# Nanobody variants against amidophosphoribosyltransferase

A loop methionine, with a proline beside it, marks the site on amidophosphoribosyltransferase where this nanobody is modelled to sit. Polar helical residues and a strand region rich in charged side chains complete the surface. All structures and effects on binding are computed rather than measured.

Target: MCGIVGIAGVMPVNQSIYDALTVLQHRGQDAAGIITIDANNCFRLRKANGLVNDIFEARHMQRLQGNMGIGHVRYPTAGSSSASEAQPFYVNSPYGITLAHNGNLTNAHELRKKLFEEKRRHINTTSDSEILLNIFASELDNFRHYPLEADNIFAAIAATNRQIRGAYACVAMIIGHGMVAFRDPHGIRPLVLGKRDVGDGRTEYMVASESVGAGYTGL

Starting nanobody: QVQLVESGGGLVQPGGSLRLSCAASGFTFKEYGMIWVRQAPGKGPEWIAYINGFGSTYRDDSTKGRFTISRDNAKNTLYLQMTSLKPEDTALYYCARLRPYDYRIDYRGPGTQVTVSS

Co-folded model of the target and the binder:
Amino acid sequence: MCGIVGIAGVMPVNQSIYDALTVLQHRGQDAAGIITIDANNCFRLRKANGLVNDIFEARHMQRLQGNMGIGHVRYPTAGSSSASEAQPFYVNSPYGITLAHNGNLTNAHELRKKLFEEKRRHINTTSDSEILLNIFASELDNFRHYPLEADNIFAAIAATNRQIRGAYACVAMIIGHGMVAFRDPHGIRPLVLGKRDVGDGRTEYMVASESVGAGYTGL
Amino acid sequence: QVQLVESGGGLVQPGGSLRLSCAASGFTFKEYGMIWVRQAPGKGPEWIAYINGFGSTYRDDSTKGRFTISRDNAKNTLYLQMTSLKPEDTALYYCARLRPYDYRIDYRGPGTQVTVSS
């Protein structure tokens, strides 16, 4: 079981993501990660094993700049997991894409083989999240010679859903194009969507694996 | 009990500079986002700048980069550095604490007057 949150708006999101992960952290989590997109369209990422308040010191949070970001907390199921498998993950091709997910893939072995054999995409960890990210990236690659628009992204999500088996909920960001959330066709893993006013007509949006804050209202 | 007390206002000539301070007490300062707001006579309050507990900032473009918000969590103090002051900057300036998660003001100080005049 994992917790995920995505926040997009006009204000810095680092504190809001930190606070949301602290709420999602129910007991004995073994890893957390935050990724943001800064003003230069660069990913800023901090992830490690441990609790949210131990992983994210002031110096780490100061580097996590930007008004859009994803957070993830991992709840241990049995034993400890490698820090290299902490989420989120990101890739640099065909776009800057980052993703975090909650769930499990039942065909991960087949997808890993397909990614290398058909697309020459190497998967470096045993994480289902890295596989899912690379499947999504390979589907987006089909549109590299077109302007990337919302319908192309939704088509890539639909194609991703047709290939993977399991229960999952995902939040992803694409540099220059924004944030998307999606889940398995049966909707087994929850995602809640909300928005709030942050002053002077400014809106902040949140997507999360469960309700994590007062002041957000549904769309 | 929560207290916010501003200081550093006064009369200044156009083109001058001021540094406003906001002393905070009665709460864990580093855990809260803070803002500066100004209100000129006959006008509504105007959001100037925001800073979260980790020091990330957002500012309204109306000041065109002349105002810089900062904080010192060890001293429980919020600052507003104002430069290149203009007569239209004349207002009551106050600091405010934001509630976590919804960005609404729950406490504000009484404010400090800034007057920019020849």

Numbering is sequential along each chain and follows no antibody scheme. Mutations are always in the nanobody, and each trial is compared with the parent, the best design up to that point.

## The CDR2 and CDR3 contact surfaces

Trial 1 makes D102→T + Y103→R in CDR3. D102 only grazes target R196 and D197, while Y103 hydrogen-bonds to target S16 and lies against R196 and V198. The variant is predicted to bind far more weakly, with no reliable placement on the target. Neither mutation can be blamed alone.

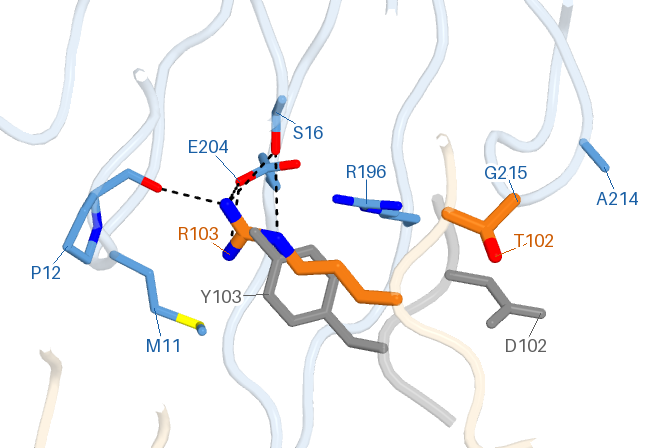
D102→T + Y103→R near target S16, R196 and E204, with old side chains gray, new ones orange and target residues blue. Dashes in these pictures mark polar contacts in a single prediction; the text follows the consensus of the predictions, so the two can differ.

Trial 2 tests Y50→W + S56→A in CDR2. Y50 rests on target M11 and P12; S56 touches P12 and hydrogen-bonds to target N14. Much weaker binding is predicted, and the pose becomes uncertain. Tryptophan may crowd the target loop, and alanine lacks serine's hydroxyl, but the two effects are not separated.

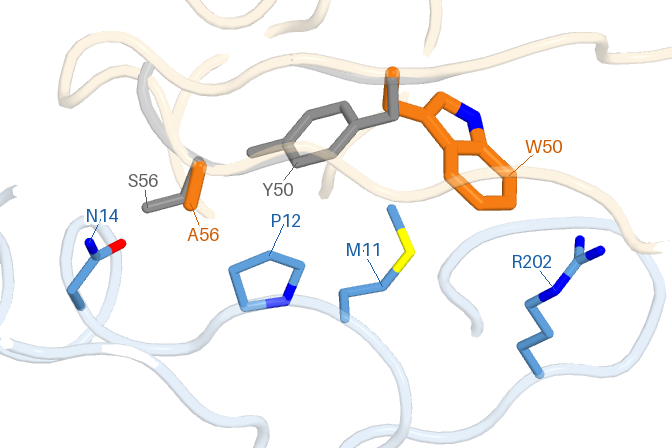
Y50→W + S56→A overlaid on the parent's pose, with target M11, P12 and N14.

Trial 3 combines N52→T + T57→I. N52 hydrogen-bonds to target N14 and contacts Q15, whereas T57 just brushes target P12. This pair is predicted to bind far more weakly and has no well-defined pose. Threonine's shorter reach could cost the N14 bond, although isoleucine may also contribute.

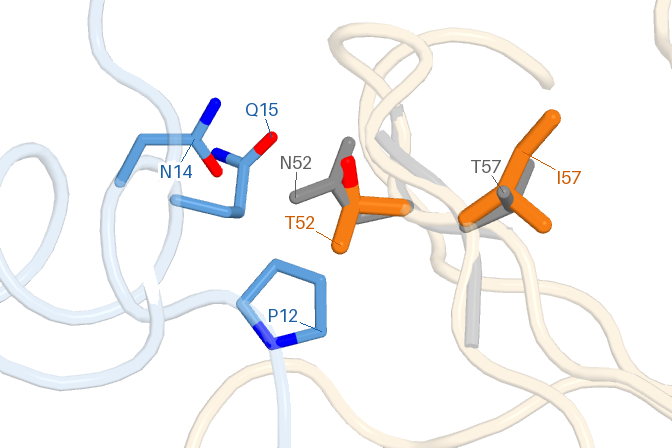
N52→T + T57→I overlaid on the parent's pose, with target P12, N14 and Q15.

Trial 4, F54→L, replaces a ring that lies against target Q15, Y18, A58 and M61. The prediction is for much weaker binding, without a dependable pose. Since leucine is also hydrophobic, this patch probably favors the breadth and flat shape of an aromatic ring.

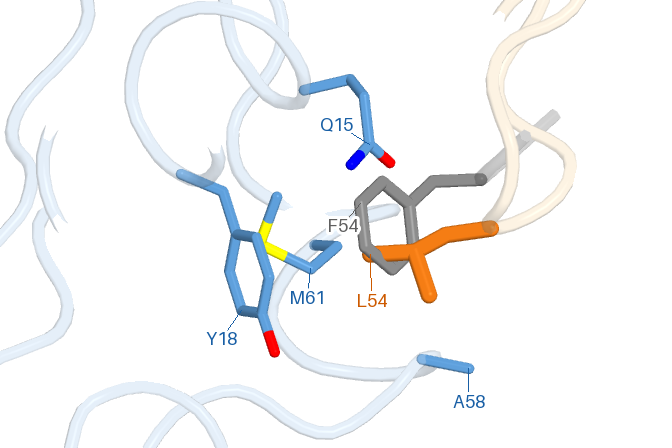
F54→L beside target Q15, Y18, A58 and M61.

Trial 5 makes Y103→D, replacing the tyrosine that spans target S16, R196 and V198. The nanobody is predicted to bind far more weakly and cannot be placed with confidence. Aspartate offers little packing surface, and its charge may be repelled by nearby target D197 and E204.

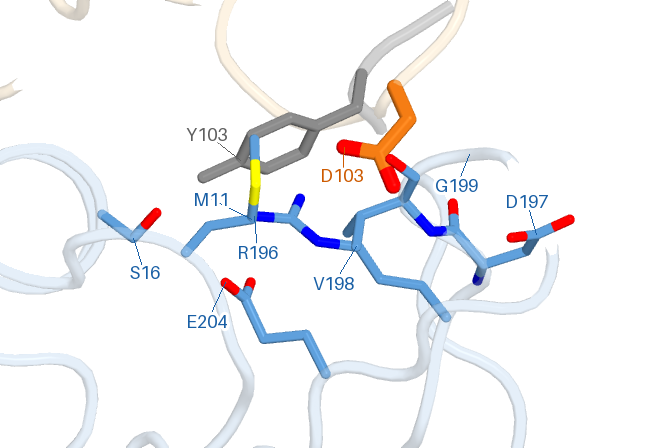
Y103→D overlaid on the parent's pose, with target S16, R196, D197 and E204.

## CDR1 at the periphery

Trial 6 introduces E31→K + G33→A at two positions without persistent target contacts. The variant is predicted to bind more tightly and becomes the parent. Neither new residue touches the target steadily; elsewhere, framework W47 gains contact with target V198, and binder F54 loses target A58. These contacts do not explain the gain.

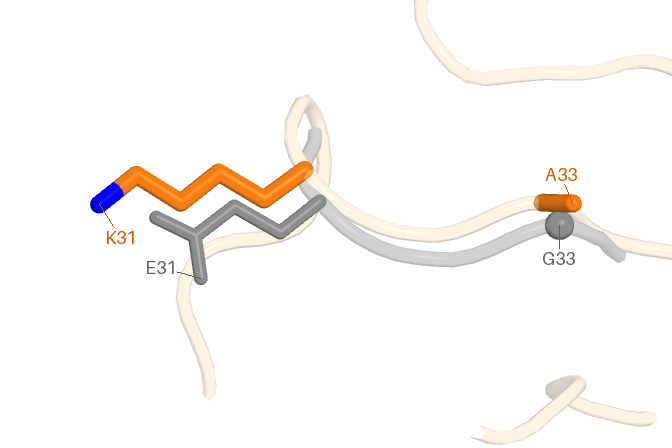
E31→K + G33→A, with no target residue close enough to be drawn.

## Contacts with the target's loops, helices and strands

Trial 7 tests F54→S + Y58→D. F54 covers target Q15, Y18 and M61, while Y58 lies against target M11 and R202 and hydrogen-bonds to the latter. Binding is predicted to be far weaker, with no trustworthy pose. Removing two aromatic rings probably strips away much of the CDR2 packing surface.

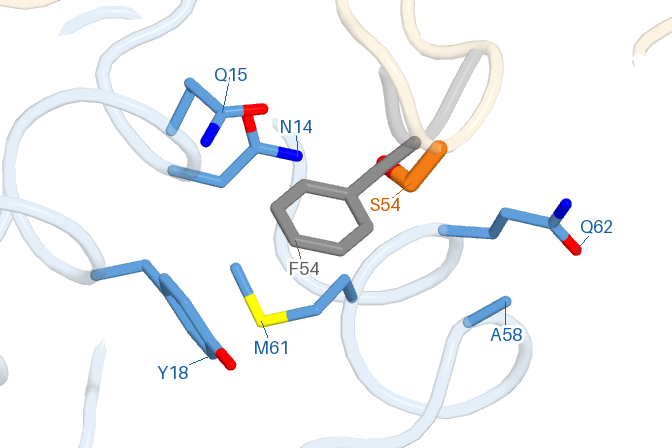
F54→S overlaid on the parent's pose, with target Q15, Y18 and M61.

Trial 8 pairs Y101→F + Y103→R. Y101 touches target D19 and forms a backbone hydrogen bond with R196; Y103 engages target S16, R196 and V198. The variant is predicted to bind about as tightly as the parent, which is retained. F101 keeps the old contacts and adds target A20 and V23. R103 meets target M11, hydrogen-bonds to the P12 backbone and forms a salt bridge with E204, but sits against the like-charged R196. Binder W47 shifts from target V198, G199 and D200 to M11. Gains and losses may cancel. Arginine is thus tolerated here, suggesting that trial 1 reflects D102→T or the different surrounding sequence.

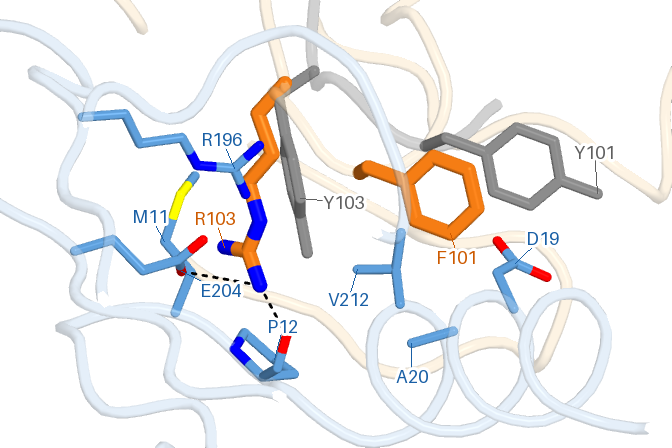
Y101→F + Y103→R among target M11, D19, A20, R196 and E204.

Trial 9 makes N52→E + Y103→F. N52 hydrogen-bonds to target N14 and touches Q15; Y103 hydrogen-bonds to target S16 and rests on R196 and V198. The pair is predicted to bind much more weakly, leaving its placement unresolved. Glutamate's length and charge may suit N14 poorly, and phenylalanine lacks the hydroxyl; either could matter.

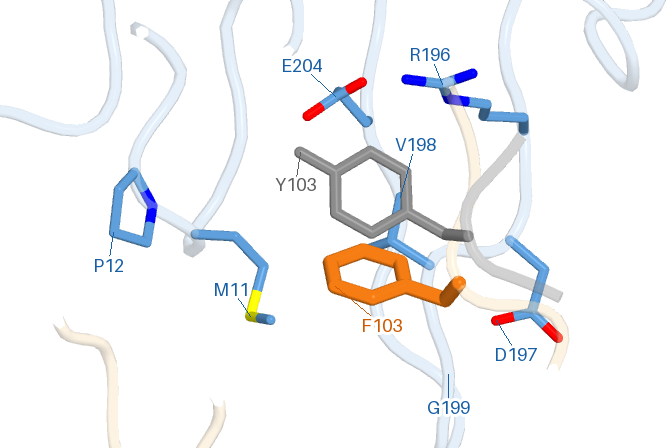
Y103→F overlaid on the parent's pose, with target R196, V198 and E204.

Trial 10, Y50→M + N52→Q, alters the ring on target M11 and P12 and the amide at target N14 and Q15. Far weaker binding is predicted, and no reliable pose emerges. Glutamine's extra methylene may misplace the amide, while flexible methionine may cover the loop less well than tyrosine.

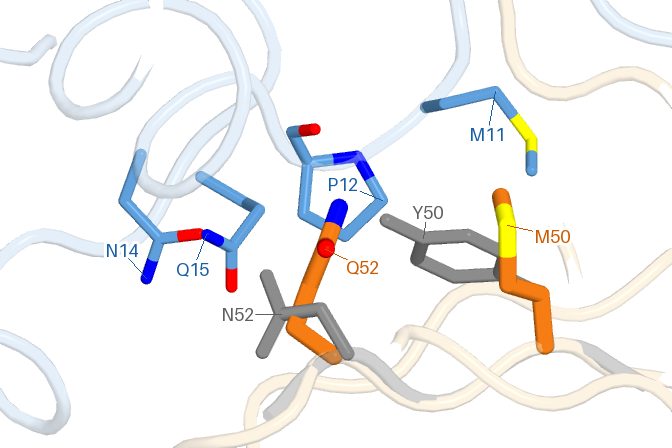
Y50→M + N52→Q overlaid on the parent's pose, with target M11, P12, N14 and Q15.

Trial 11 combines N52→Q + G53→Q, changing the partner of target N14 and Q15 along with a glycine that only skims Q15. This variant is also predicted to bind far more weakly, with an uncertain pose. Every replacement of N52 so far fares poorly, which suggests a need for asparagine's geometry, though each comes with a second mutation.

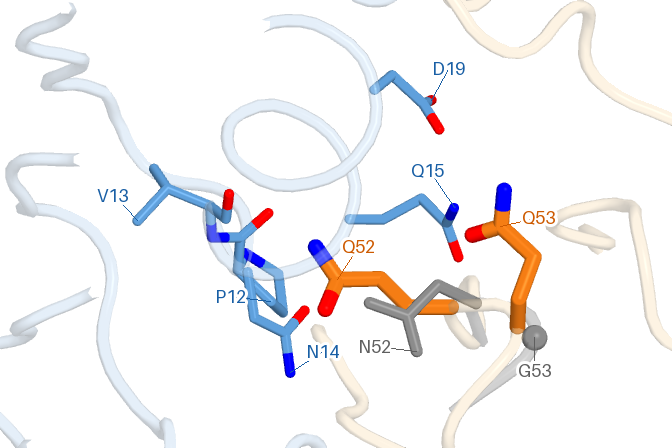
N52→Q + G53→Q overlaid on the parent's pose, with target N14, Q15 and D19.

Trial 12 makes Y101→L, replacing the ring beside target D19 at a position whose backbone bonds to target R196. Tighter binding is predicted, and the mutation is carried forward. L101 preserves both contacts and adds target A20. Binder K31 gains a backbone hydrogen bond to target Q15, and binder F54 regains target A58. A smaller side chain may settle more easily against this helix.

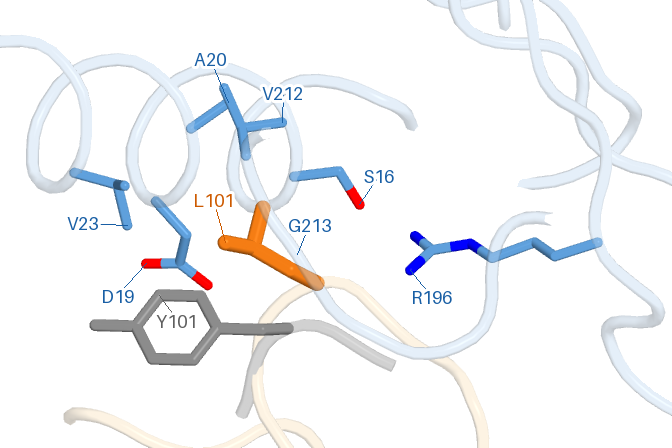
Y101→L beside target D19, A20, V23 and R196.

Trial 13 tests G53→V + Y58→V. In this parent, G53 makes a backbone hydrogen bond to target Q15, and Y58 lies across target V10, M11 and R202. The variant is predicted to bind more weakly. V53 keeps the bond and adds packing against Q15, but V58 reaches only target M11 and P12. Backbone bonds from binder K31 and W47 also disappear. Lost aromatic coverage at position 58 is a plausible cause, though it is not isolated.

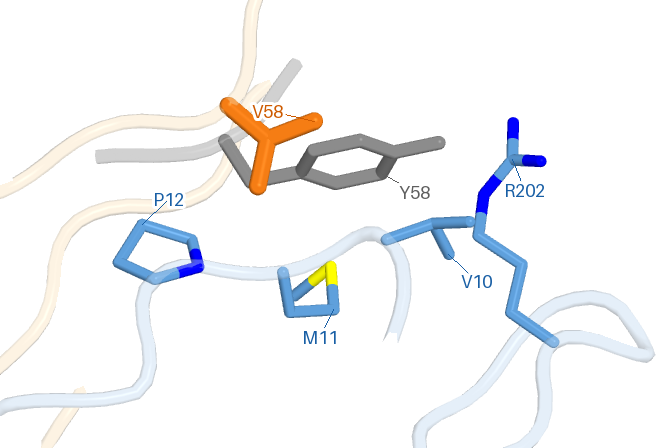
Y58→V beside target V10, M11, P12 and R202.

Trial 14 introduces S56→I + Y103→N. S56 touches target P12 and hydrogen-bonds to N14; Y103 now contacts target M11, R196, V198 and E204, with hydrogen bonds to S16 and E204. Predicted binding weakens, so the parent stays. I56 touches target P12 and Q62 without the N14 bond, and N103 retains only the S16 bond. New backbone bonds elsewhere apparently do not offset these losses.

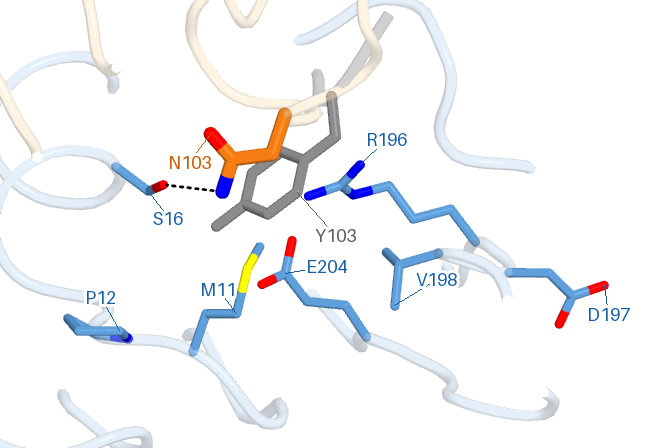
Y103→N near target S16, R196, V198 and E204.

Trial 15 pairs G53→I + L101→H. G53 bonds through its backbone to target Q15; L101 does so to target R196 and also touches D19 and A20. The variant is predicted to bind more tightly and becomes the parent. Both backbone bonds persist, I53 adds packing against Q15, and H101 contacts and hydrogen-bonds to D19. Binder S56 gains a hydrogen bond to target Q65, while the K31 and F54 contacts gained in trial 12 lapse. A polar partner for D19 and more coverage of Q15 may both help, but their shares are unknown.

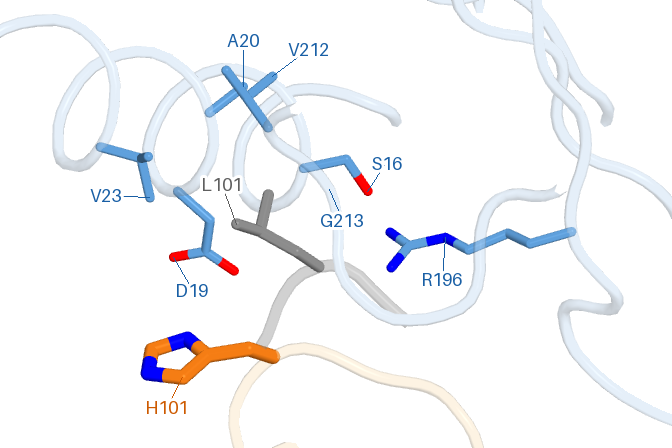
L101→H beside target D19, A20 and R196.

## The interface as a whole

The best design of the series carries E31→K + G33→A + G53→I + Y101→H. It is predicted to bind far more tightly than the starting nanobody, with a confidently modelled interface.

Final nanobody: QVQLVESGGGLVQPGGSLRLSCAASGFTFKKYAMIWVRQAPGKGPEWIAYINIFGSTYRDDSTKGRFTISRDNAKNTLYLQMTSLKPEDTALYYCARLRPHDYRIDYRGPGTQVTVSS

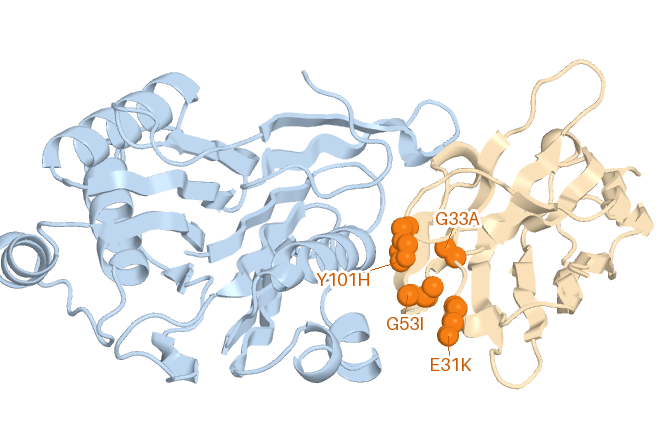
The final complex, with the target pale blue, the nanobody pale orange and side chains that differ from the start as orange spheres.

The predictions favor an aromatic CDR2: Y50 and Y58 over the target's M11 loop, and F54 against target Q15, Y18 and M61, where even leucine falls short. Between these rings, short polar N52 and S56 hydrogen-bond to target N14, and position 53 accommodates isoleucine against Q15. Apart from F54, these preferences rest on paired mutations.

In CDR3, they favor leucine over tyrosine at 101, or histidine facing target D19 when accompanied by I53. Position 103 appears to need a large side chain along target R196, with tyrosine retained and arginine tolerated in one setting. K31 and A33 are favored as a pair, for unclear reasons. In the framework, W47 covers target V198 to D200 and D60 forms a salt bridge with target R202, although neither is varied.

The predictions argue against shrinking the CDR2 aromatics, disturbing the partners of target N14, or placing aspartate at 103.